Researcher: How does a small helical binder grip a surface of greasy strands bordered by polar and charged loops? The target is a YcxB-like protein domain-containing protein from the Chryseobacterium group.

Target: MEYYFLFLATIFCLYVIYRKATEKNLTMIKSKYLQDKNREIITKYFEKNNFERYRSASNILIYNEENDFSLNPNYQTSRIILLDKDFIYMAVIKENFRLNIPVLTKHIFLKRDLKKLLN

Starting binder: SDKEEAREIRKRIKALLLEAVEDDEELSKIAKKRLKEIYKKYPGDDSEIAFQIAVLAYELFKNQ

Here is the predicted structure of the unmutated complex.
Amino acid sequence: MEYYFLFLATIFCLYVIYRKATEKNLTMIKSKYLQDKNREIITKYFEKNNFERYRSASNILIYNEENDFSLNPNYQTSRIILLDKDFIYMAVIKENFRLNIPVLTKHIFLKRDLKKLLN
Amino acid sequence: SDKEEAREIRKRIKALLLEAVEDDEELSKIAKKRLKEIYKKYPGDDSEIAFQIAVLAYELFKNQ
């Protein structure tokens, strides 16, 4: 009985992990600030953590992790931030992979960090 | 509902992308073409469309 339960629970956990790793979602964060302040806070956050910013529009922020452990730019992880009034939309993607398998923890940590700063 | 929220997010993200490229006629043309392809590929899936629009923004601006 107990080994049967542990086996089924393990399979379910692996399935949940697989689903989360392949999930392609744009996350929304409600901020207590407006667009200009949100831009300032987010820009300072990424600069403090030594992220490299790509040139973009004022309300679309794209930050790359410079040394995402890879010597090949095709393996870089990018953070995409879109600012709309008091809403922040974010995604974490990895170049050349449609599946978000390696980005799950980075997405979770970014969401956590931004919620701390903006809520 | 979750479905209505996803639709609003998709609309807002689309507007943000088009506003971001409006001053560049070449990027605007590319963005509009790619948006049509995204909507055609994922009909009715507002959550996936919103994500793909964010990916499109990344692709358009990573080489600027």

Modeller: Every structure here, and every gain, loss or tie, is a computational estimate rather than a measurement. Each mutant of the binder is compared with the reference, the best design so far.

Researcher: Does Tyr58Phe, in helix 3, strengthen or weaken the complex?

Modeller: It is predicted to weaken it. Phenylalanine keeps the contacts with the target's Ile62, Ile80 and Ile93 but lacks the hydroxyl that bonds to its Glu95, which may be the cost in this setting.

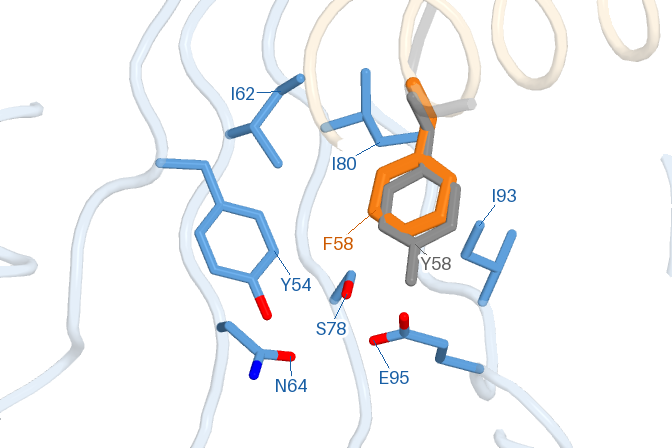
Tyr58Phe near the target's Ile62, Ile80, Ile93 and Glu95, with the old side chain gray, the new one orange and target residues blue. Dashes in these pictures mark polar contacts in a single prediction; only those that persist from model to model count as bonds in the text.

Researcher: Does the Arg12Ser, Lys62Ile mutant bind more tightly than the reference?

Modeller: No, far less tightly in the prediction, with no reliable placement. Arg12 and Lys62 form salt bridges to the target's Asp84 and Glu95. Neither replacement is charged, though the two losses cannot be separated.

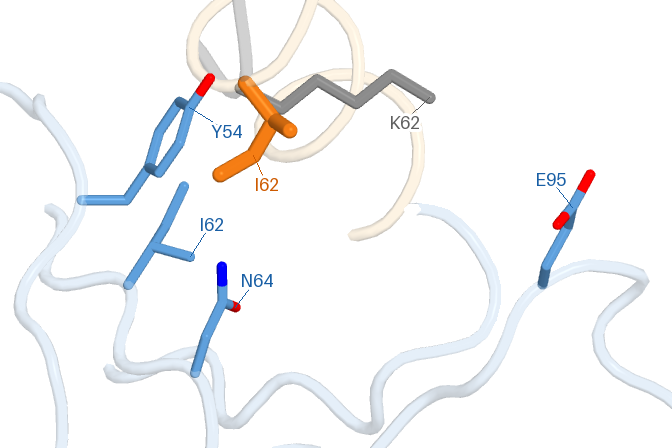
Lys62Ile near the target's Tyr54 and Glu95.

Researcher: Is Leu16Asp, in helix 1, positive, negative or null for affinity?

Modeller: Strongly negative, by prediction, and the binder's position becomes uncertain. Leucine rests against the target's Leu82 and Leu83, where a carboxylate would probably be costly to bury.

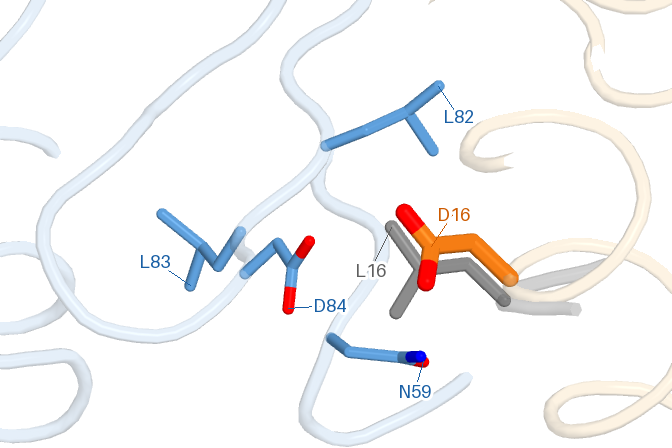
Leu16Asp beside the target's Leu82, Leu83 and Asp84.

Researcher: Would binding suffer with Phe51Trp, in helix 3?

Modeller: No, it is expected to hold steady. The larger ring still meets the target's Lys24, Ala91 and Ile93 while losing Asn25, so extra bulk seems to buy nothing.

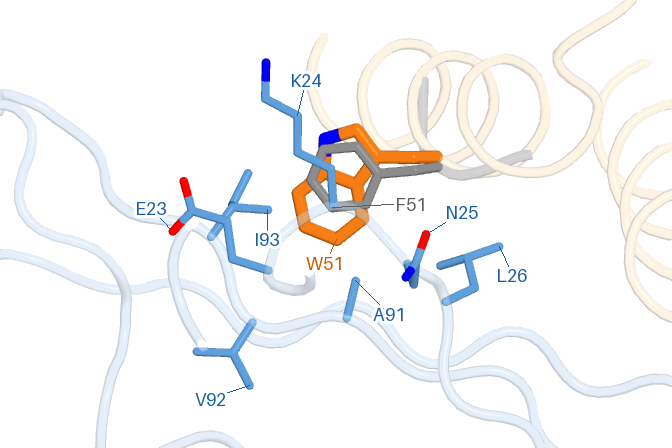
Phe51Trp near the target's Lys24, Asn25, Ala91 and Ile93.

Researcher: What do Lys41Glu and Pro43Glu together do to the complex?

Modeller: They are predicted to strengthen it, and this mutant becomes the reference. Neither position, in helix 2 and the following loop, holds a lasting contact before or after, so the contacts offer no explanation.

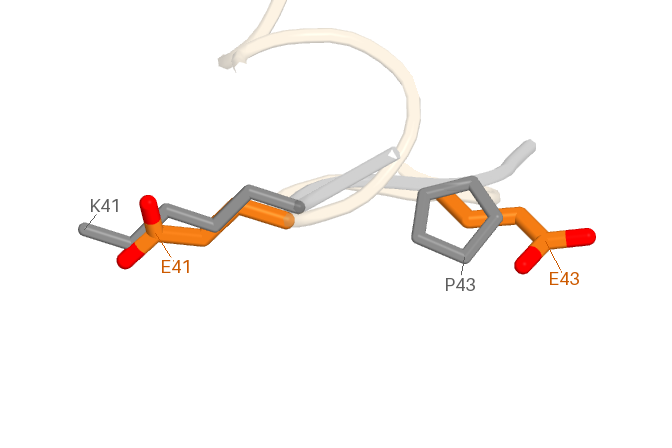
Lys41Glu and Pro43Glu, with no target residue close enough to draw.

Researcher: Does Glu5Arg, in helix 1, bind more tightly?

Modeller: No, less tightly, as modelled. Glutamate grazes the target's Met28 and arginine does not stay in touch, but so faint a contact hardly explains the drop.

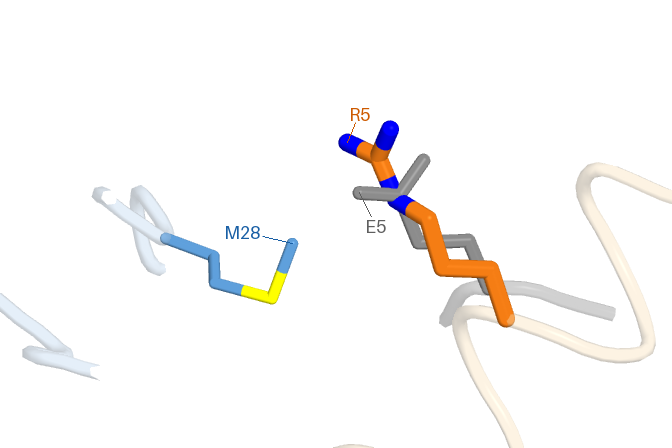
Glu5Arg near the target's Met28.

Researcher: How would you rate Leu16Val, Tyr58Ile and Phe61Ala together?

Modeller: Most likely very negative for predicted affinity, with no trustworthy arrangement. All three side chains shrink, plausibly loosening contact with the target's Leu82, Ile80 and Ile60, respectively. None can be blamed individually.

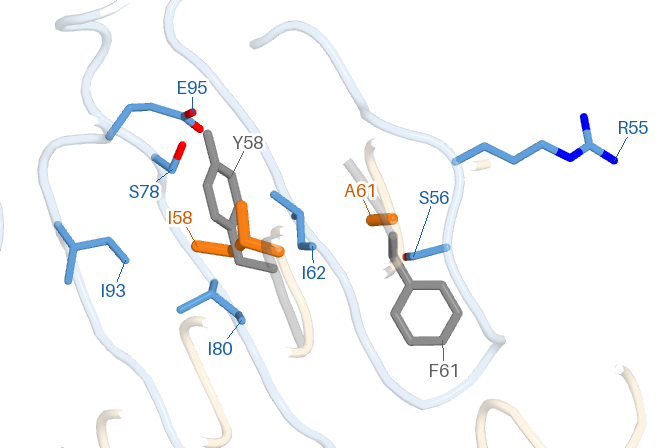
Tyr58Ile and Phe61Ala near the target's Ser56, Ile62, Ile80 and Glu95.

Researcher: If Phe51Tyr were made, would binding suffer?

Modeller: No, it should hold steady in the model. Tyrosine keeps the target's Lys24 but loses Asn25, Ala91 and Ile93, apparently at little cost.

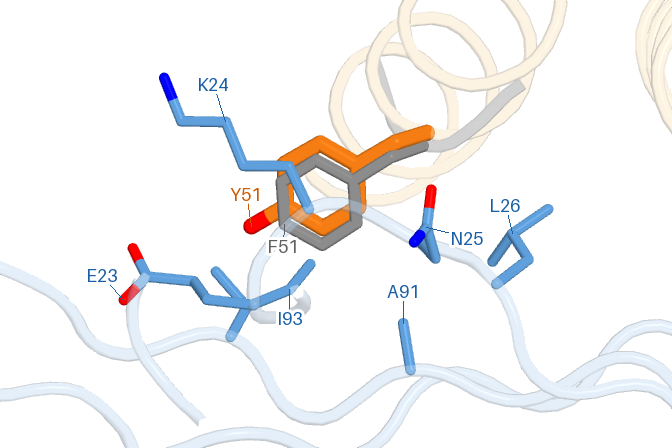
Phe51Tyr near the target's Lys24, Asn25, Ala91 and Ile93.

Researcher: Do Phe51Thr and Tyr58Leu strengthen or weaken the complex?

Modeller: The prediction is a weaker complex. Thr51 gains a hydrogen bond to the backbone of the target's Leu26 but leaves Ala91 and Ile93, while Leu58 loses Ile93 and Glu95. Giving up both rings may leave this patch poorly covered.

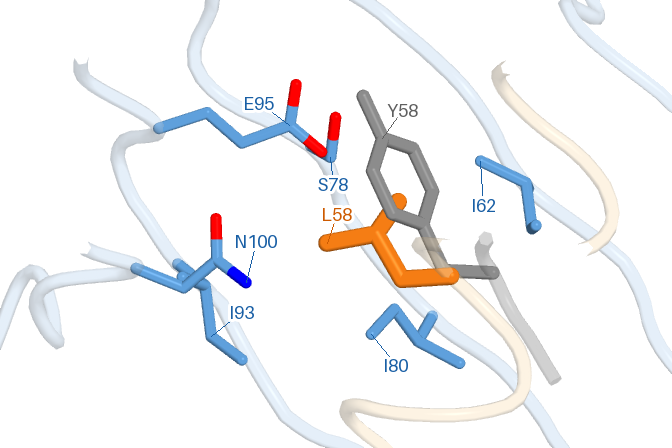
Tyr58Leu near the target's Ile62, Ile80, Ile93 and Glu95.

Researcher: Does Phe51Tyr with Phe61Leu bind more tightly?

Modeller: No, about as tightly, by computation. Tyr51 again holds only the target's Lys24. Leu61 gives up its Ser56 and Ala57 but keeps Ile60, suggesting that a ring is dispensable at 61.

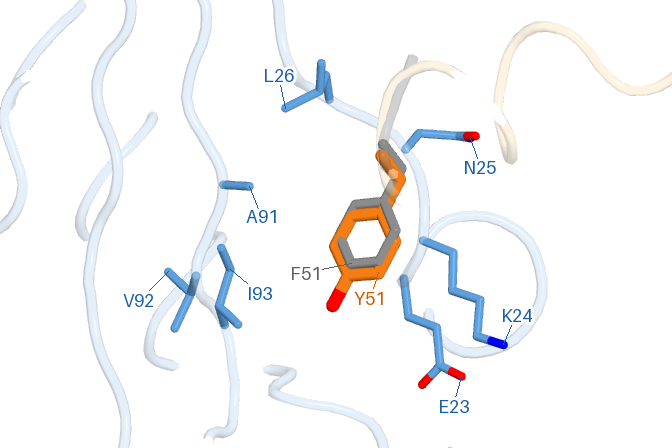
Phe51Tyr near the target's Lys24, Ala91 and Ile93.

Researcher: How does Glu8Phe, in helix 1, rate for affinity?

Modeller: Positive, most likely, according to the prediction, and it joins the reference. Glutamate has no lasting partner, whereas phenylalanine brushes the target's Phe87 and Tyr89. The binder's Glu5, Leu16 and Val55 also gain contacts, so the benefit may come partly from a shift in seating.

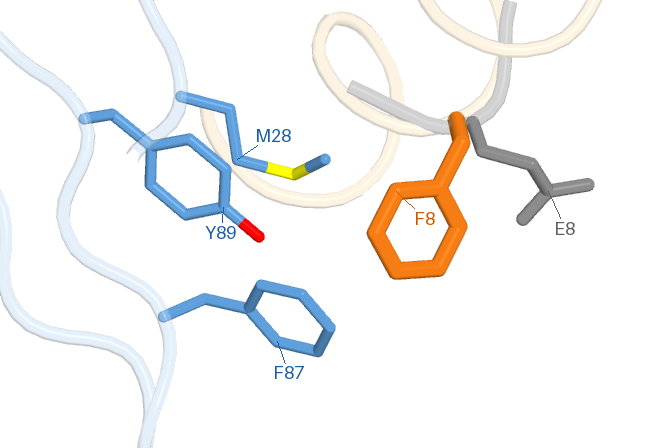
Glu8Phe near the target's Met28, Phe87 and Tyr89.

Researcher: Would binding suffer from Ile13Ala, Phe51Tyr and Tyr58Phe together?

Modeller: No, predicted binding improves, and all three are carried forward. Ala13 only skims the target's Leu26 and Leu82, where isoleucine sat firmly. Tyr51 keeps the old ring's partners, while Phe58 loses Ile93 and the hydrogen bonds to Ser78 and Glu95. The binder's Leu16 gains a backbone hydrogen bond to the target's Asn59.

Perhaps alanine lets the helix settle differently, but no mutant isolates it. Since Tyr58Phe alone was unfavorable earlier, the hydroxyl's value seems to depend on its surroundings.

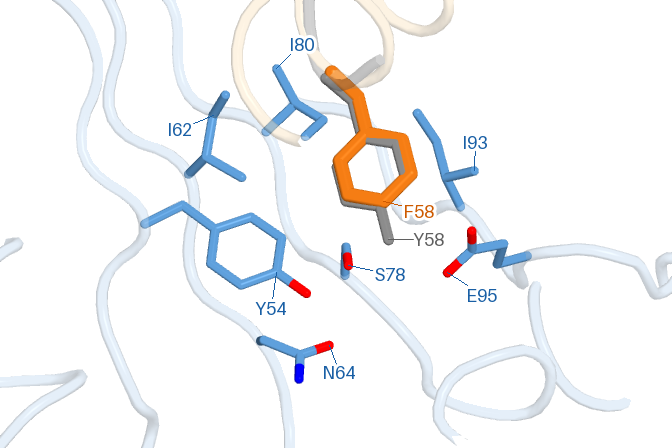
Tyr58Phe near the target's Tyr54, Ser78, Ile93 and Glu95.

Researcher: Does Phe8Trp strengthen or weaken the complex?

Modeller: Neither, as computed, so Phe8 stays. In this reference it lies against the target's Met28. Tryptophan trades that for a hydrogen bond to the target's Tyr89, apparently an even exchange.

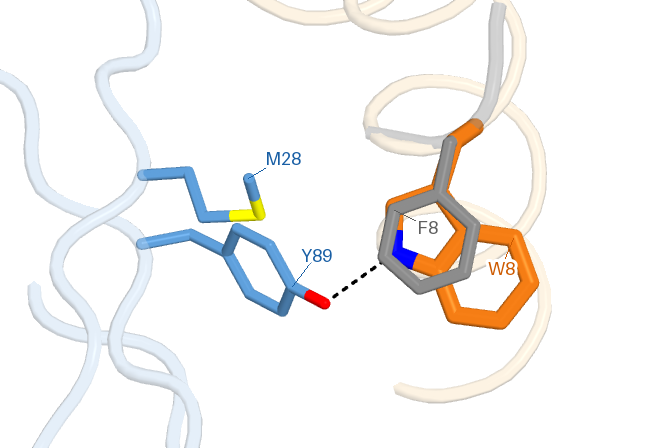
Phe8Trp beside the target's Met28 and Tyr89.

Researcher: Is binding tighter with Leu17Phe and Phe61Leu?

Modeller: No, it is predicted to be much the same. Either residue at 17 only grazes the target's Ile60. Leu61 moves from the target's Ser56 and Ile62 to Ile60, plausibly swapping one nonpolar contact for another.

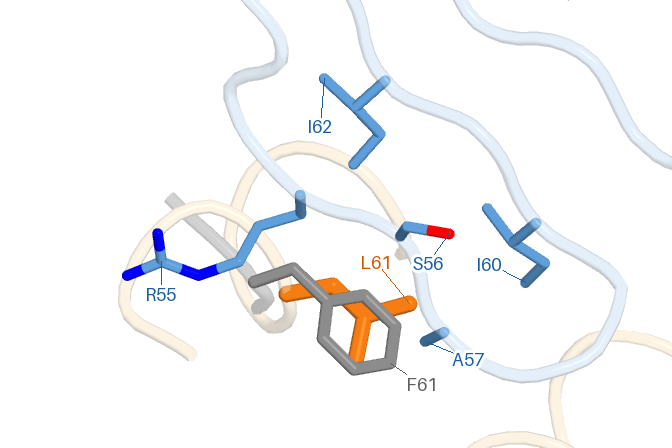
Phe61Leu near the target's Ser56, Ile60 and Ile62.

Researcher: Is Lys14Arg, in helix 1, positive, negative or null?

Modeller: Most likely null for computed affinity. The charge is conserved, and neither side chain keeps hold of the target.

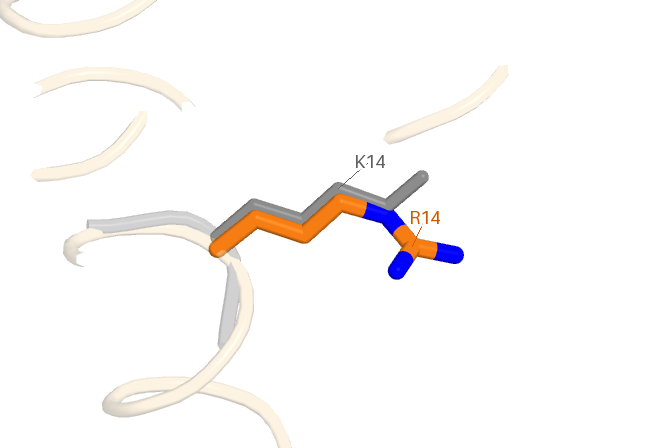
Lys14Arg, with no target residue close enough to draw.

Researcher: Would Leu16Gly hurt binding?

Modeller: Yes, predicted binding suffers badly. The backbone bond to the target's Asn59 survives, but the packing against its Leu82, Leu83, Asp84 and Tyr89 disappears. That points to the side chain as an anchor, although glycine may also destabilize the helix.

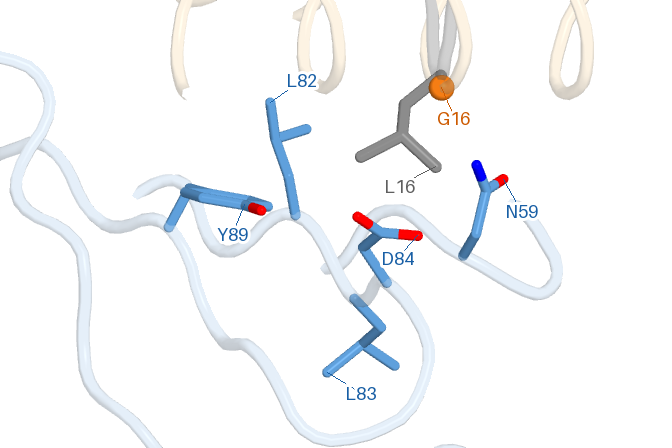
Leu16Gly near the target's Asn59, Leu82, Leu83 and Tyr89.

Researcher: Do Glu5Arg, Lys40Glu and Phe61Leu strengthen or weaken the complex?

Modeller: They weaken it in the prediction. Arg5 keeps the target's Met28, position 40 stays out of contact, and Leu61 exchanges the target's Ser56 for Ile60. Leu16 loses its backbone bond, but that also happened in the neutral Leu17Phe, Phe61Leu mutant. Glu5Arg is a suspect from its earlier showing, though it is not isolated here.

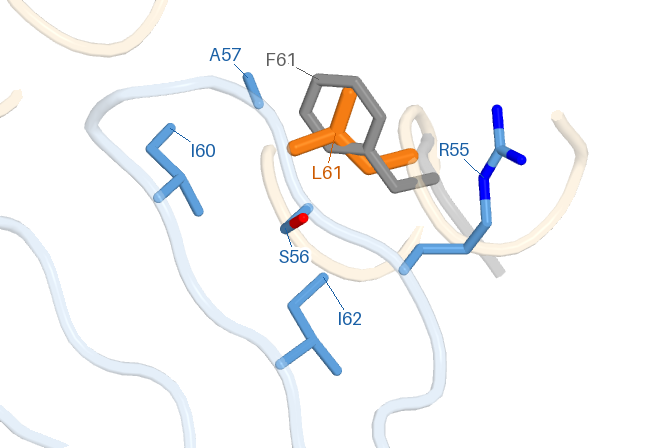
Phe61Leu near the target's Ser56, Ile60 and Ile62.

Researcher: Does the Ala13Phe, Leu16His, Tyr51Leu mutant bind more tightly?

Modeller: No, far less tightly by prediction, and the model cannot place it with confidence. Phe13 might crowd the target's Leu26 and Leu82, His16 brings polarity to a greasy patch, and Leu51 removes the ring beside the target's Ala91 and Ile93. Any of these could contribute.

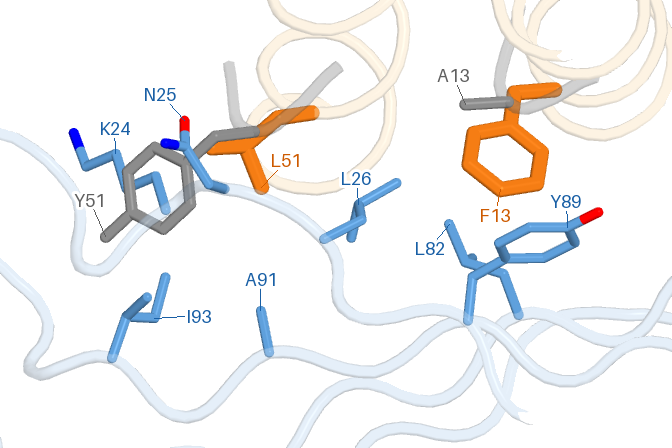
Tyr51Leu and Ala13Phe near the target's Leu26, Leu82, Ala91 and Ile93.

Researcher: Which design comes out best overall?

Modeller: The one carrying Glu8Phe, Ile13Ala, Lys41Glu, Pro43Glu, Phe51Tyr and Tyr58Phe. It is predicted to bind far better than the start, with a confidently modelled interface.

Final binder: SDKEEARFIRKRAKALLLEAVEDDEELSKIAKKRLKEIYKEYEGDDSEIAYQIAVLAFELFKNQ

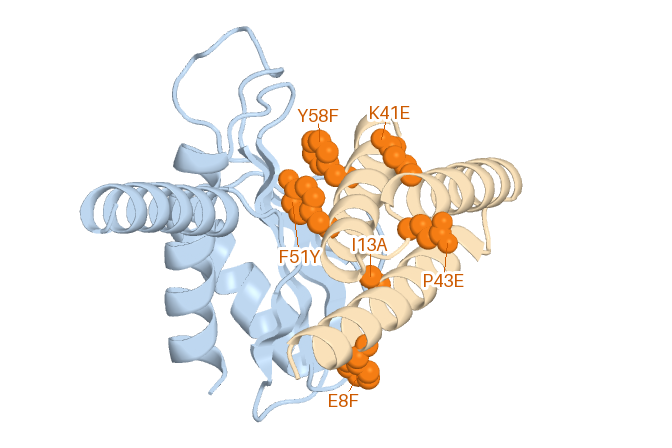
The final complex, with the target pale blue, the binder pale orange and side chains that differ from the start as orange spheres.

Researcher: So what does this target want from a binder?

Modeller: The predictions favor leucine at binder position 16, against the target's Leu82, Leu83 and Tyr89, and an aromatic ring at 8, near its Met28. In helix 3 they favor a ring at 58, over the target's Ile62 and Ile80, and accept phenylalanine, tyrosine or tryptophan at 51. Position 61 tolerates phenylalanine or leucine. Arg12 and Lys62 supply positive charges for the target's Asp84 and Glu95. Alanine at 13 and glutamates at 41 and 43 are favored only as parts of combinations.

The predictions argue against aspartate or glycine at 16, arginine at 5, removing both salt bridges, and replacing the rings at 51 and 58 together with smaller side chains.